User: How does a small helical protein grip a surface where acidic side chains sit among leucines and tyrosines, much of it on loops? That is the problem posed by this site on a putative nucleotidyltransferase from Caldisphaera.

The target sequence is: MVSLKAFVEILRKLLDEGVKFTIIGDTVILLNIKSEDLGEDIDLFVESPSILENENFYEELSNKNKWSYGKTWLGTPRITAVIFNEEINLDLYENLYDFYIPNSFINNAQRIDINGLRLKTISIEQYLVLKSYSGKEEDIEKLKDILNIIKKNKIRIHEDKIVEAAKEVGEENTILRKLKELGYLR

The starting 68-residue minibinder is: SREEEAARLYEQIMIVAEAIERVRAQGSSKMNDGRVANYQERLRRLVSKYRALVDDPEVEALYRRLVG

Predicted complex (target, then binder):
């Protein structure tokens, strides 16, 4: 479990090293509810330097900071960073192999300020659409849990943004039906 | 070295080229068309770097087939 302080400092170090990224995955939910616990894993979409084209960069960055370097399930970098005696896994992705996020989600990513650090993140609506597109049972169960978190924290979900994101994925009828069945839409 | 860089670029080109062919074999969809377009843009950049190092007609023909 990673504190907000450690989260910000680790991401600041990545930005300082010249990594351009957008926050994706479960961290999006935690940030929207303003959680002080940012979990164990941060999923980042890397815009530059390209993972494919700069295979040594992320390993060298890890070694420079005395962090552990490994691989995700996709074969992209997994960095186990340590700061303030807190350990966090940075799972880095780009549009490679079987992983894809529409470019518009990244190009139009939201900008947020967390403790003086400007960060890019996909929207909660985009997260929900991507998670529902998966079709995996574990992702459907996750979406049920997330709905409870959203209701508890009174997070506003914009139906027009969900529809827009679903259209960009191109499976909007299936995605919207799933989200409606789960209780995210009327 | 120049030779090591060219070898690395060639490997990356082949990875991206195979990805385009694999996604096309899965059939057309908005998601898959976006994946192909993304790979084509990347292939363009990689081939641009590669041709600065090596005159390789086979890679040029591959590029025209997959992007052109």
């Amino acid at each position: 479990m990673v504190s907000l302080k450690a989260f910000v400092e680790i991401l600041r170090k990545l930005l300082d090293e010249g990594v351009k990224f957008t926050i994706i995955g479960d961290t999006v939910i935690l940030l929207n509810i303003k959680s002080e616990d940012l979990g164990e894993d941060i999923d980042l979409f890397v815009e530059s330097p390209s993972i494919l084209e700069n295979e040594n960069f992320y390993e060298e960055l890890s070694n420079k900071n005395k962090w552990s370097y490994g691989k995700t399930w996709l074969g992209t970098p997994r960095i186990t960073a340590v700061i303030f005696n807190e350990e966090i896994n940075l799972d880095l992705y780009e549009n490679l192999y079987d992983f894809y996020i529409p470019n518009s989600f990244i190009n139009n990513a939201q900008r947020i300020d967390i403790n003086g650090l400007r960060l890019k993140t996909i929207s909660i609506e985009q997260y929900l659409v991507l998670k529902s597109y998966s079709g995996k049972e574990e992702d459907i169960e996750k979406l049920k849990d997330i709905l409870n978190i959203i209701k508890k924290n009174k997070i506003r979900i914009h139906e027009d943004k969900i529809v827009e994101a679903a259209k960009e994925v191109g499976e909007e009828n299936t995605i919207l039906r799933k989200l409606k069945e789960l209780g995210y839409l009327r | 070295s120049r030779e090591e860089e060219a070898a690395r670029l060639y490997e990356q080109i082949m990875i991206v080229a195979e990805a385009i062919e694999r996604v096309r074999a899965q059939g057309s969809s908005k998601m898959n068309d976006g994946r192909v377009a993304n790979y084509q843009e990347r292939l363009r950049r990689l081939v641009s770097k590669y041709r600065a190092l090596v005159d390789d007609p086979e890679v040029e023909a591959l590029y025209r087939r997959l992007v052109g």

Reply: It has to cover the nonpolar patches while giving nearby charges and backbone groups a partner or access to water. All structures and binding outcomes here are computed, not measured.

In the starting model, the binder's first helix rests Q12 and I15 on target L52. Its second helix runs from K30 and M31, near target V169 and Y100, along the target's E94 to D98 loop, to K49 at target E53. This design is the first template, and a variant replaces it only by doing better.

User: Does I15V help or hurt?

Reply: Neither, by prediction. On the first helix, I15 packs against target L52, while the shorter valine meets target Y97 instead. One nonpolar contact seems to substitute for another. The template stays.

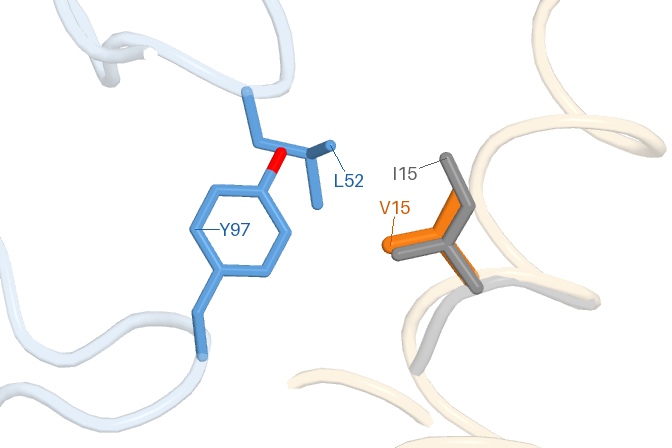
I15V near target L52 and Y97, with the old side chain gray, the new one orange and target residues blue. Dashes in these pictures mark polar contacts in a single prediction; the text follows the consensus of the predictions, so the two can differ.

User: True or false: M31F, R35L and R42N together would boost affinity.

Reply: False; predicted affinity falls sharply, and the template is kept. All three lie on the second helix. M31 nestles among target Y100, Y133 and V169. R35 hydrogen-bonds to the target's Y97 backbone, pairs with D98 and leans on Y100, and R42 pairs with target E94. The variant has no reliable docked arrangement, so its contacts are unknown. A rigid ring may fit poorly where flexible methionine sits, but the mutations cannot be judged separately.

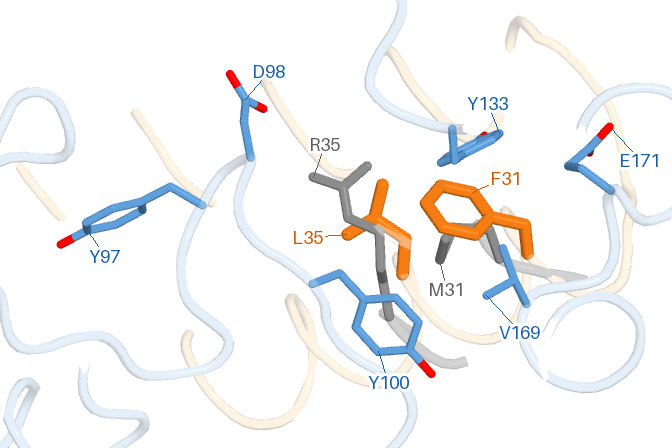
M31F and R35L beside target Y97, D98, Y100, Y133 and V169.

User: True or false: relative to the template, K30M with G34I would favor binding.

Reply: False; the pair is predicted to disfavor it strongly and is dropped. K30 hydrogen-bonds to the backbone of target K167 and lies against G170, while G34 just grazes target Y100. No dependable complex emerges for the variant. Methionine cannot donate lysine's hydrogen bond, and isoleucine may crowd Y100, so either could be responsible.

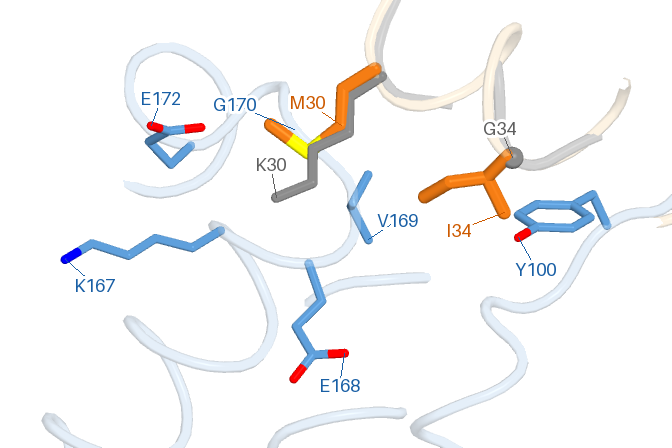
K30M and G34I, overlaid on the template's pose, near target Y100, K167, V169 and G170.

User: Is the combination of E11R, I15G and R42M likely to be harmful to binding?

Reply: No, it is predicted to be neutral, so the template stands. Position 11 has no lasting target contact either way, and glycine at 15 gives up the packing on target L52. M42 trades the salt bridge with target E94 for packing on L52, E94 and L96. Binder K30 and M31 also gain target V169 and P102, respectively, while binder L46 leaves E53. Gains and losses may cancel.

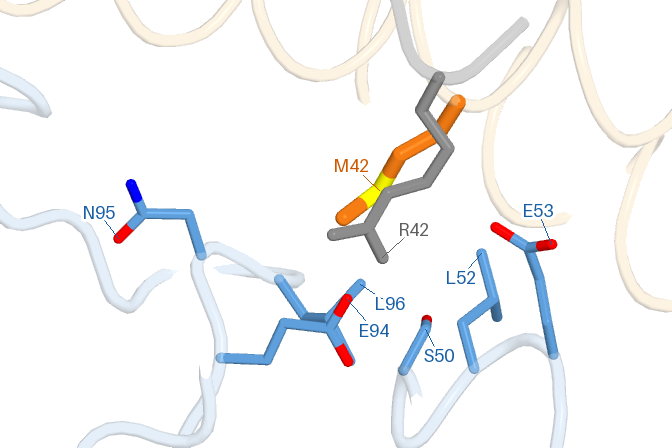
R42M among target L52, E53, E94 and L96.

User: Hypothetically, would R8K with R42M make the binder worse or better?

Reply: Much better, according to the prediction, and this becomes the template. Neither residue at position 8, on the first helix, holds a steady target contact. M42 again gives up the salt bridge, now packing on target E94 and L96, and binder K30 gains target V169. A flexible nonpolar chain plausibly suits this leucine-lined spot better than a charge does. That points toward R42M, although it is never tested alone.

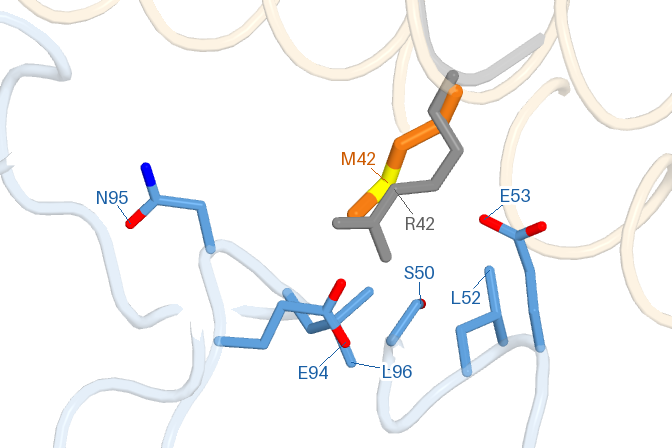
R42M with target E94 and L96 and nearby L52 and E53.

User: Weaker or stronger: the binder with R35S?

Reply: Stronger, as modelled, so S35 enters the template. Serine keeps the contact with target Y100 but loses arginine's hydrogen bond to the Y97 backbone and its salt bridge with D98. The contacts do not explain the gain. Perhaps those polar interactions fail to repay the cost of immobilizing a long, well-hydrated side chain in this setting.

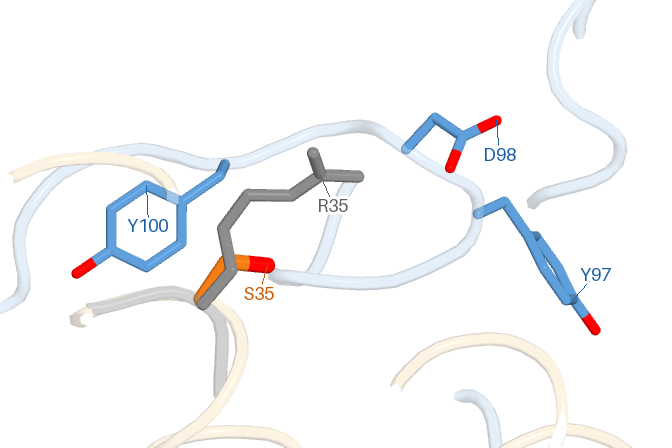
R35S facing target Y97, D98 and Y100.

User: Does I15S help or hurt?

Reply: It is predicted to hurt, and I15 stays. Isoleucine packs on target L52, whereas serine only brushes target Y97. Lost nonpolar contact is a possible cause, but glycine here was tolerated alongside other mutations, so the cost seems to depend on the surroundings.

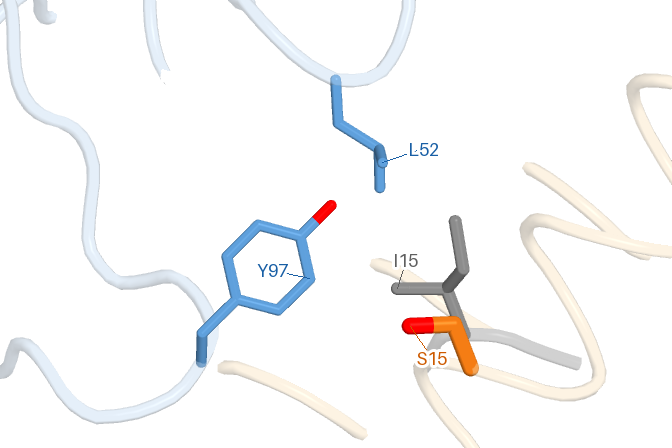
I15S near target L52 and Y97.

User: True or false: I15S, S35R and Y39N together would boost affinity.

Reply: True, predicted affinity goes up, and all three join the template. S15 leaves target L52 and now packs on Y97. The restored R35 keeps the Y100 contact, lies against target D98 and hydrogen-bonds to its backbone. On the second helix, N39 retains tyrosine's hydrogen bond to the target's Y97 backbone but packs on Y97 instead of L96.

Elsewhere, binder K8 pairs with target E55, A19 reaches Y97 and N38 reaches N95, while M42 loses E94 and L46 loses its packing on E53. Since I15S alone hurts and removing R35 helped earlier, the smaller residue at 39 may let the helices settle differently around Y97. No variant isolates that effect.

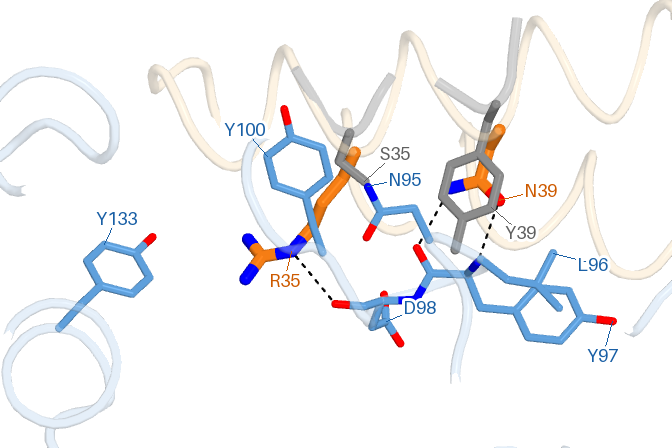
Y39N and S35R along target L96, Y97, D98 and Y100.

User: True or false: relative to the template, Q26R with G68L would favor binding.

Reply: False; binding is predicted to be unaffected, and neither is kept. On the first helix, Q26 hardly reaches target D98, and arginine forms a salt bridge with it. Position 68, at the binder's tail, makes no steady contact either way. Water may compete too well for the new ion pair to add much.

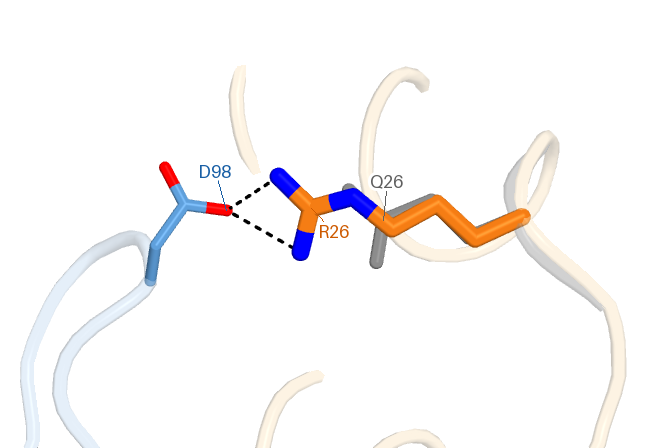
Q26R beside target D98.

User: Is K49R with D55S likely to be harmful to binding?

Reply: No, likely neutral in the model, leaving the template as it is. Arginine preserves lysine's salt bridge from the second helix to target E53. Binder position 55, in a loop, has no stable target contact before or after. Binder K30 slips off target G170 at no evident cost.

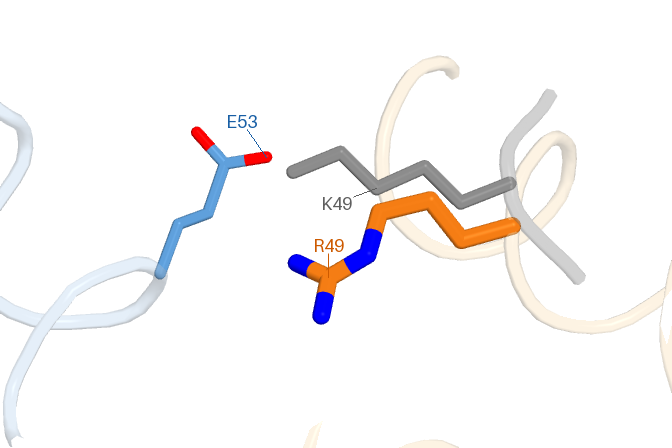
K49R next to target E53.

User: Hypothetically, would N38L with L46Y make the binder worse or better?

Reply: Far worse, by prediction, so both are discarded. On the second helix, N38 packs on target N95 and Y100, and L46 only skims target L52 and E53. The variant cannot be placed on the target with confidence. Leucine may suit the polar neighbor N95 poorly, or tyrosine may be too bulky at 46; this pair cannot tell us which.

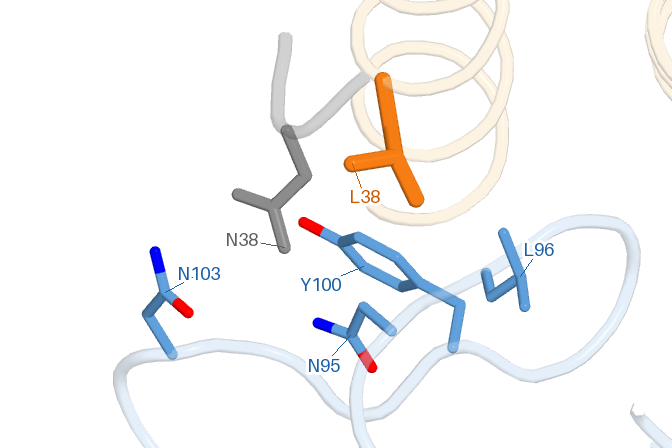
N38L near target N95, L96, Y100 and N103.

User: Weaker or stronger: the binder with V16A and Q26S?

Reply: Weaker, as computed, and the template holds. V16, on the first helix, lightly touches target L52, L96 and Y97. Alanine packs on Y97, as binder M42 now does too, while S26 loses glutamine's faint contact with target D98. Binder Q12 loses both its packing and its backbone hydrogen bond at target L52, and R35 loses its bond to the D98 backbone. Valine may be a spacer that keeps these groups aligned, though Q26S could contribute.

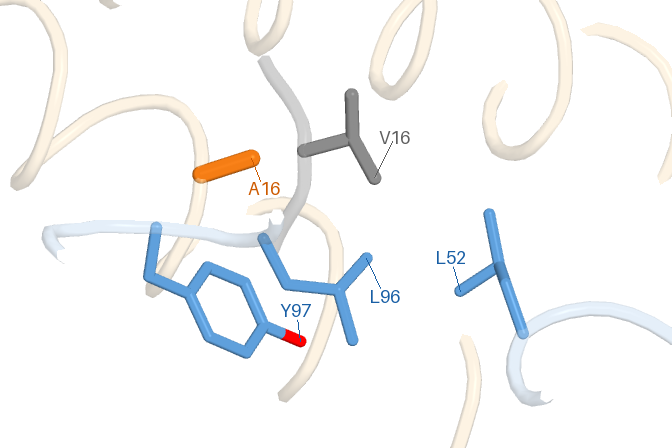
V16A near target L52, L96 and Y97.

User: Do E4A, R44Q and K49R together help or hurt?

Reply: Neither, the prediction says, so none is adopted. Position 4 on the first helix and 44 on the second have no consistent target contact in either form, and R49 maintains the salt bridge to target E53. The interface chemistry is essentially preserved.

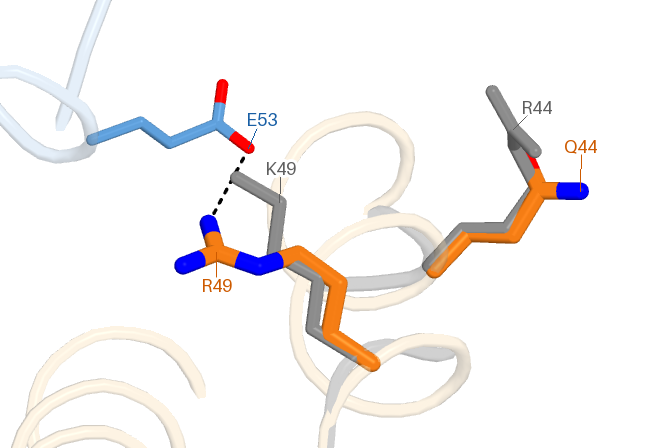
K49R and R44Q, with target E53.

User: True or false: K49R alone would boost affinity.

Reply: False; predicted affinity stays level, and K49 remains. Either positive side chain pairs with target E53. Binder K8 loses its salt bridge to target E55 and R45 its packing on E53, which suggests that neither contact is crucial.

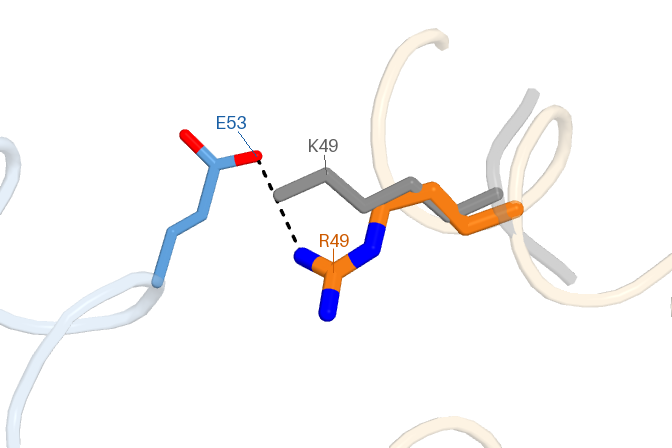
K49R paired with target E53.

User: True or false: relative to the template, M31D with R35F would favor binding.

Reply: False; it is expected to disfavor binding heavily and is set aside. M31 sits among target Y100, P102, Y133 and V169, and R35 engages D98 and Y100. No credible bound arrangement is found for the variant. Burying aspartate in that largely nonpolar pocket should be costly, and phenylalanine cannot hydrogen-bond to the D98 backbone. Serine's earlier showing at 35 makes M31D the likelier cause, but the ring's bulk could matter too.

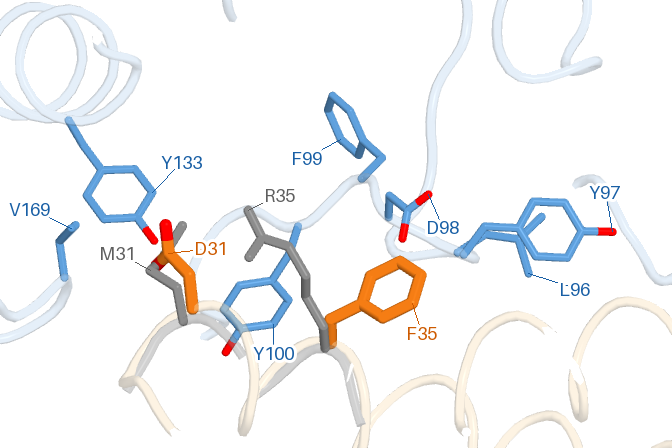
M31D and R35F, overlaid on the template's pose, near target D98, Y100, Y133 and V169.

User: Is Y50R likely to be harmful to binding?

Reply: No, it is modelled as neutral, and the template is unchanged. Neither side chain at this second-helix position keeps contact with the target. The salt bridge from binder K8 to target E55 again disappears without apparent penalty.

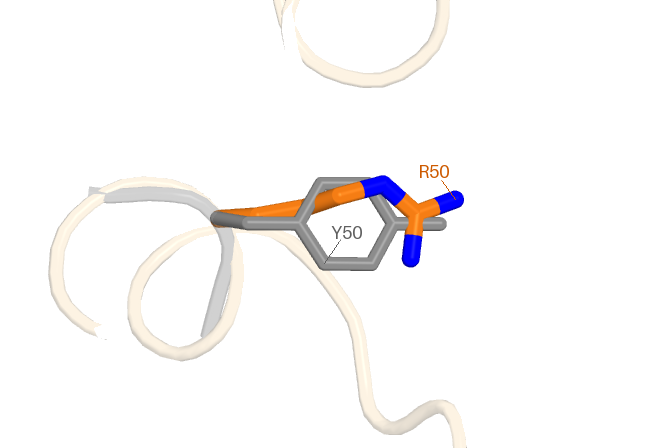
Y50R, with no target residue close enough to be drawn.

User: Hypothetically, would L46F make the binder worse or better?

Reply: Much worse, as predicted, so L46 stays. Leucine just grazes target L52 and E53, whereas phenylalanine packs on L52. Binder K30 gains target E168, but Q12 loses its packing on L52, R35 on D98 and M42 on E53. The ring seems to wedge the partners out of register, which could also explain the result with L46Y.

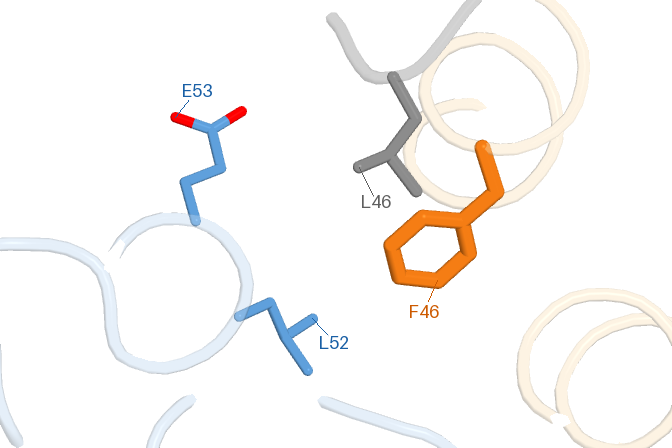
L46F beside target L52 and E53.

User: Which design comes out best overall?

Reply: The template carrying R8K, I15S, Y39N and R42M, with R35 restored. It is predicted to bind far better than the starting design, with a confidently modelled interface.

Its sequence is: SREEEAAKLYEQIMSVAEAIERVRAQGSSKMNDGRVANNQEMLRRLVSKYRALVDDPEVEALYRRLVG

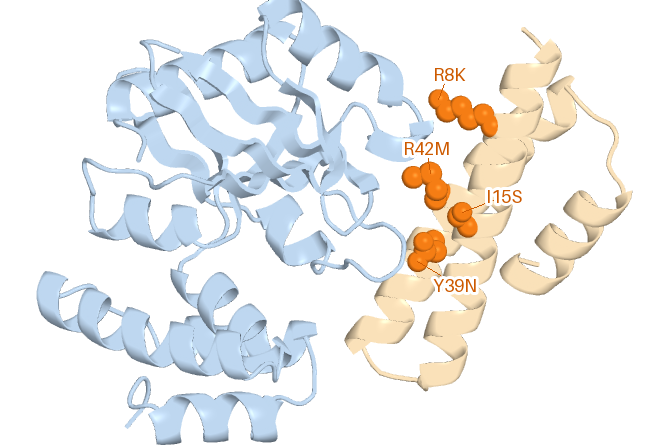
The whole final complex, with the target pale blue, the binder pale orange and side chains that differ from the start as orange spheres.

User: What does this target want from a binder?

Reply: The predictions favor flexible nonpolar side chains at two places: binder M31 among target Y100, P102, Y133 and V169, and M42 against target L52, E53 and L96. Between them, they favor the compact set of S15, A19 and N39 around target Y97, with V16 and N38 retained. Hydrogen bonds reach the target backbone from binder Q12 to L52, K30 to K167, R35 to D98 and N39 to Y97, though the best residues at 15 and 35 appear to depend on their neighbors.

Positive binder side chains complement the target's acids: K8 at E55, R22 at D98, and R45 and lysine or arginine at 49 at E53. An extra salt bridge, however, brings no predicted gain. The predictions argue most directly against an aromatic ring at 46. On evidence from combined mutations only, they also caution against charge or a ring at 31, bulky nonpolar residues at 34, 35 or 38, replacing K30, and trimming V16.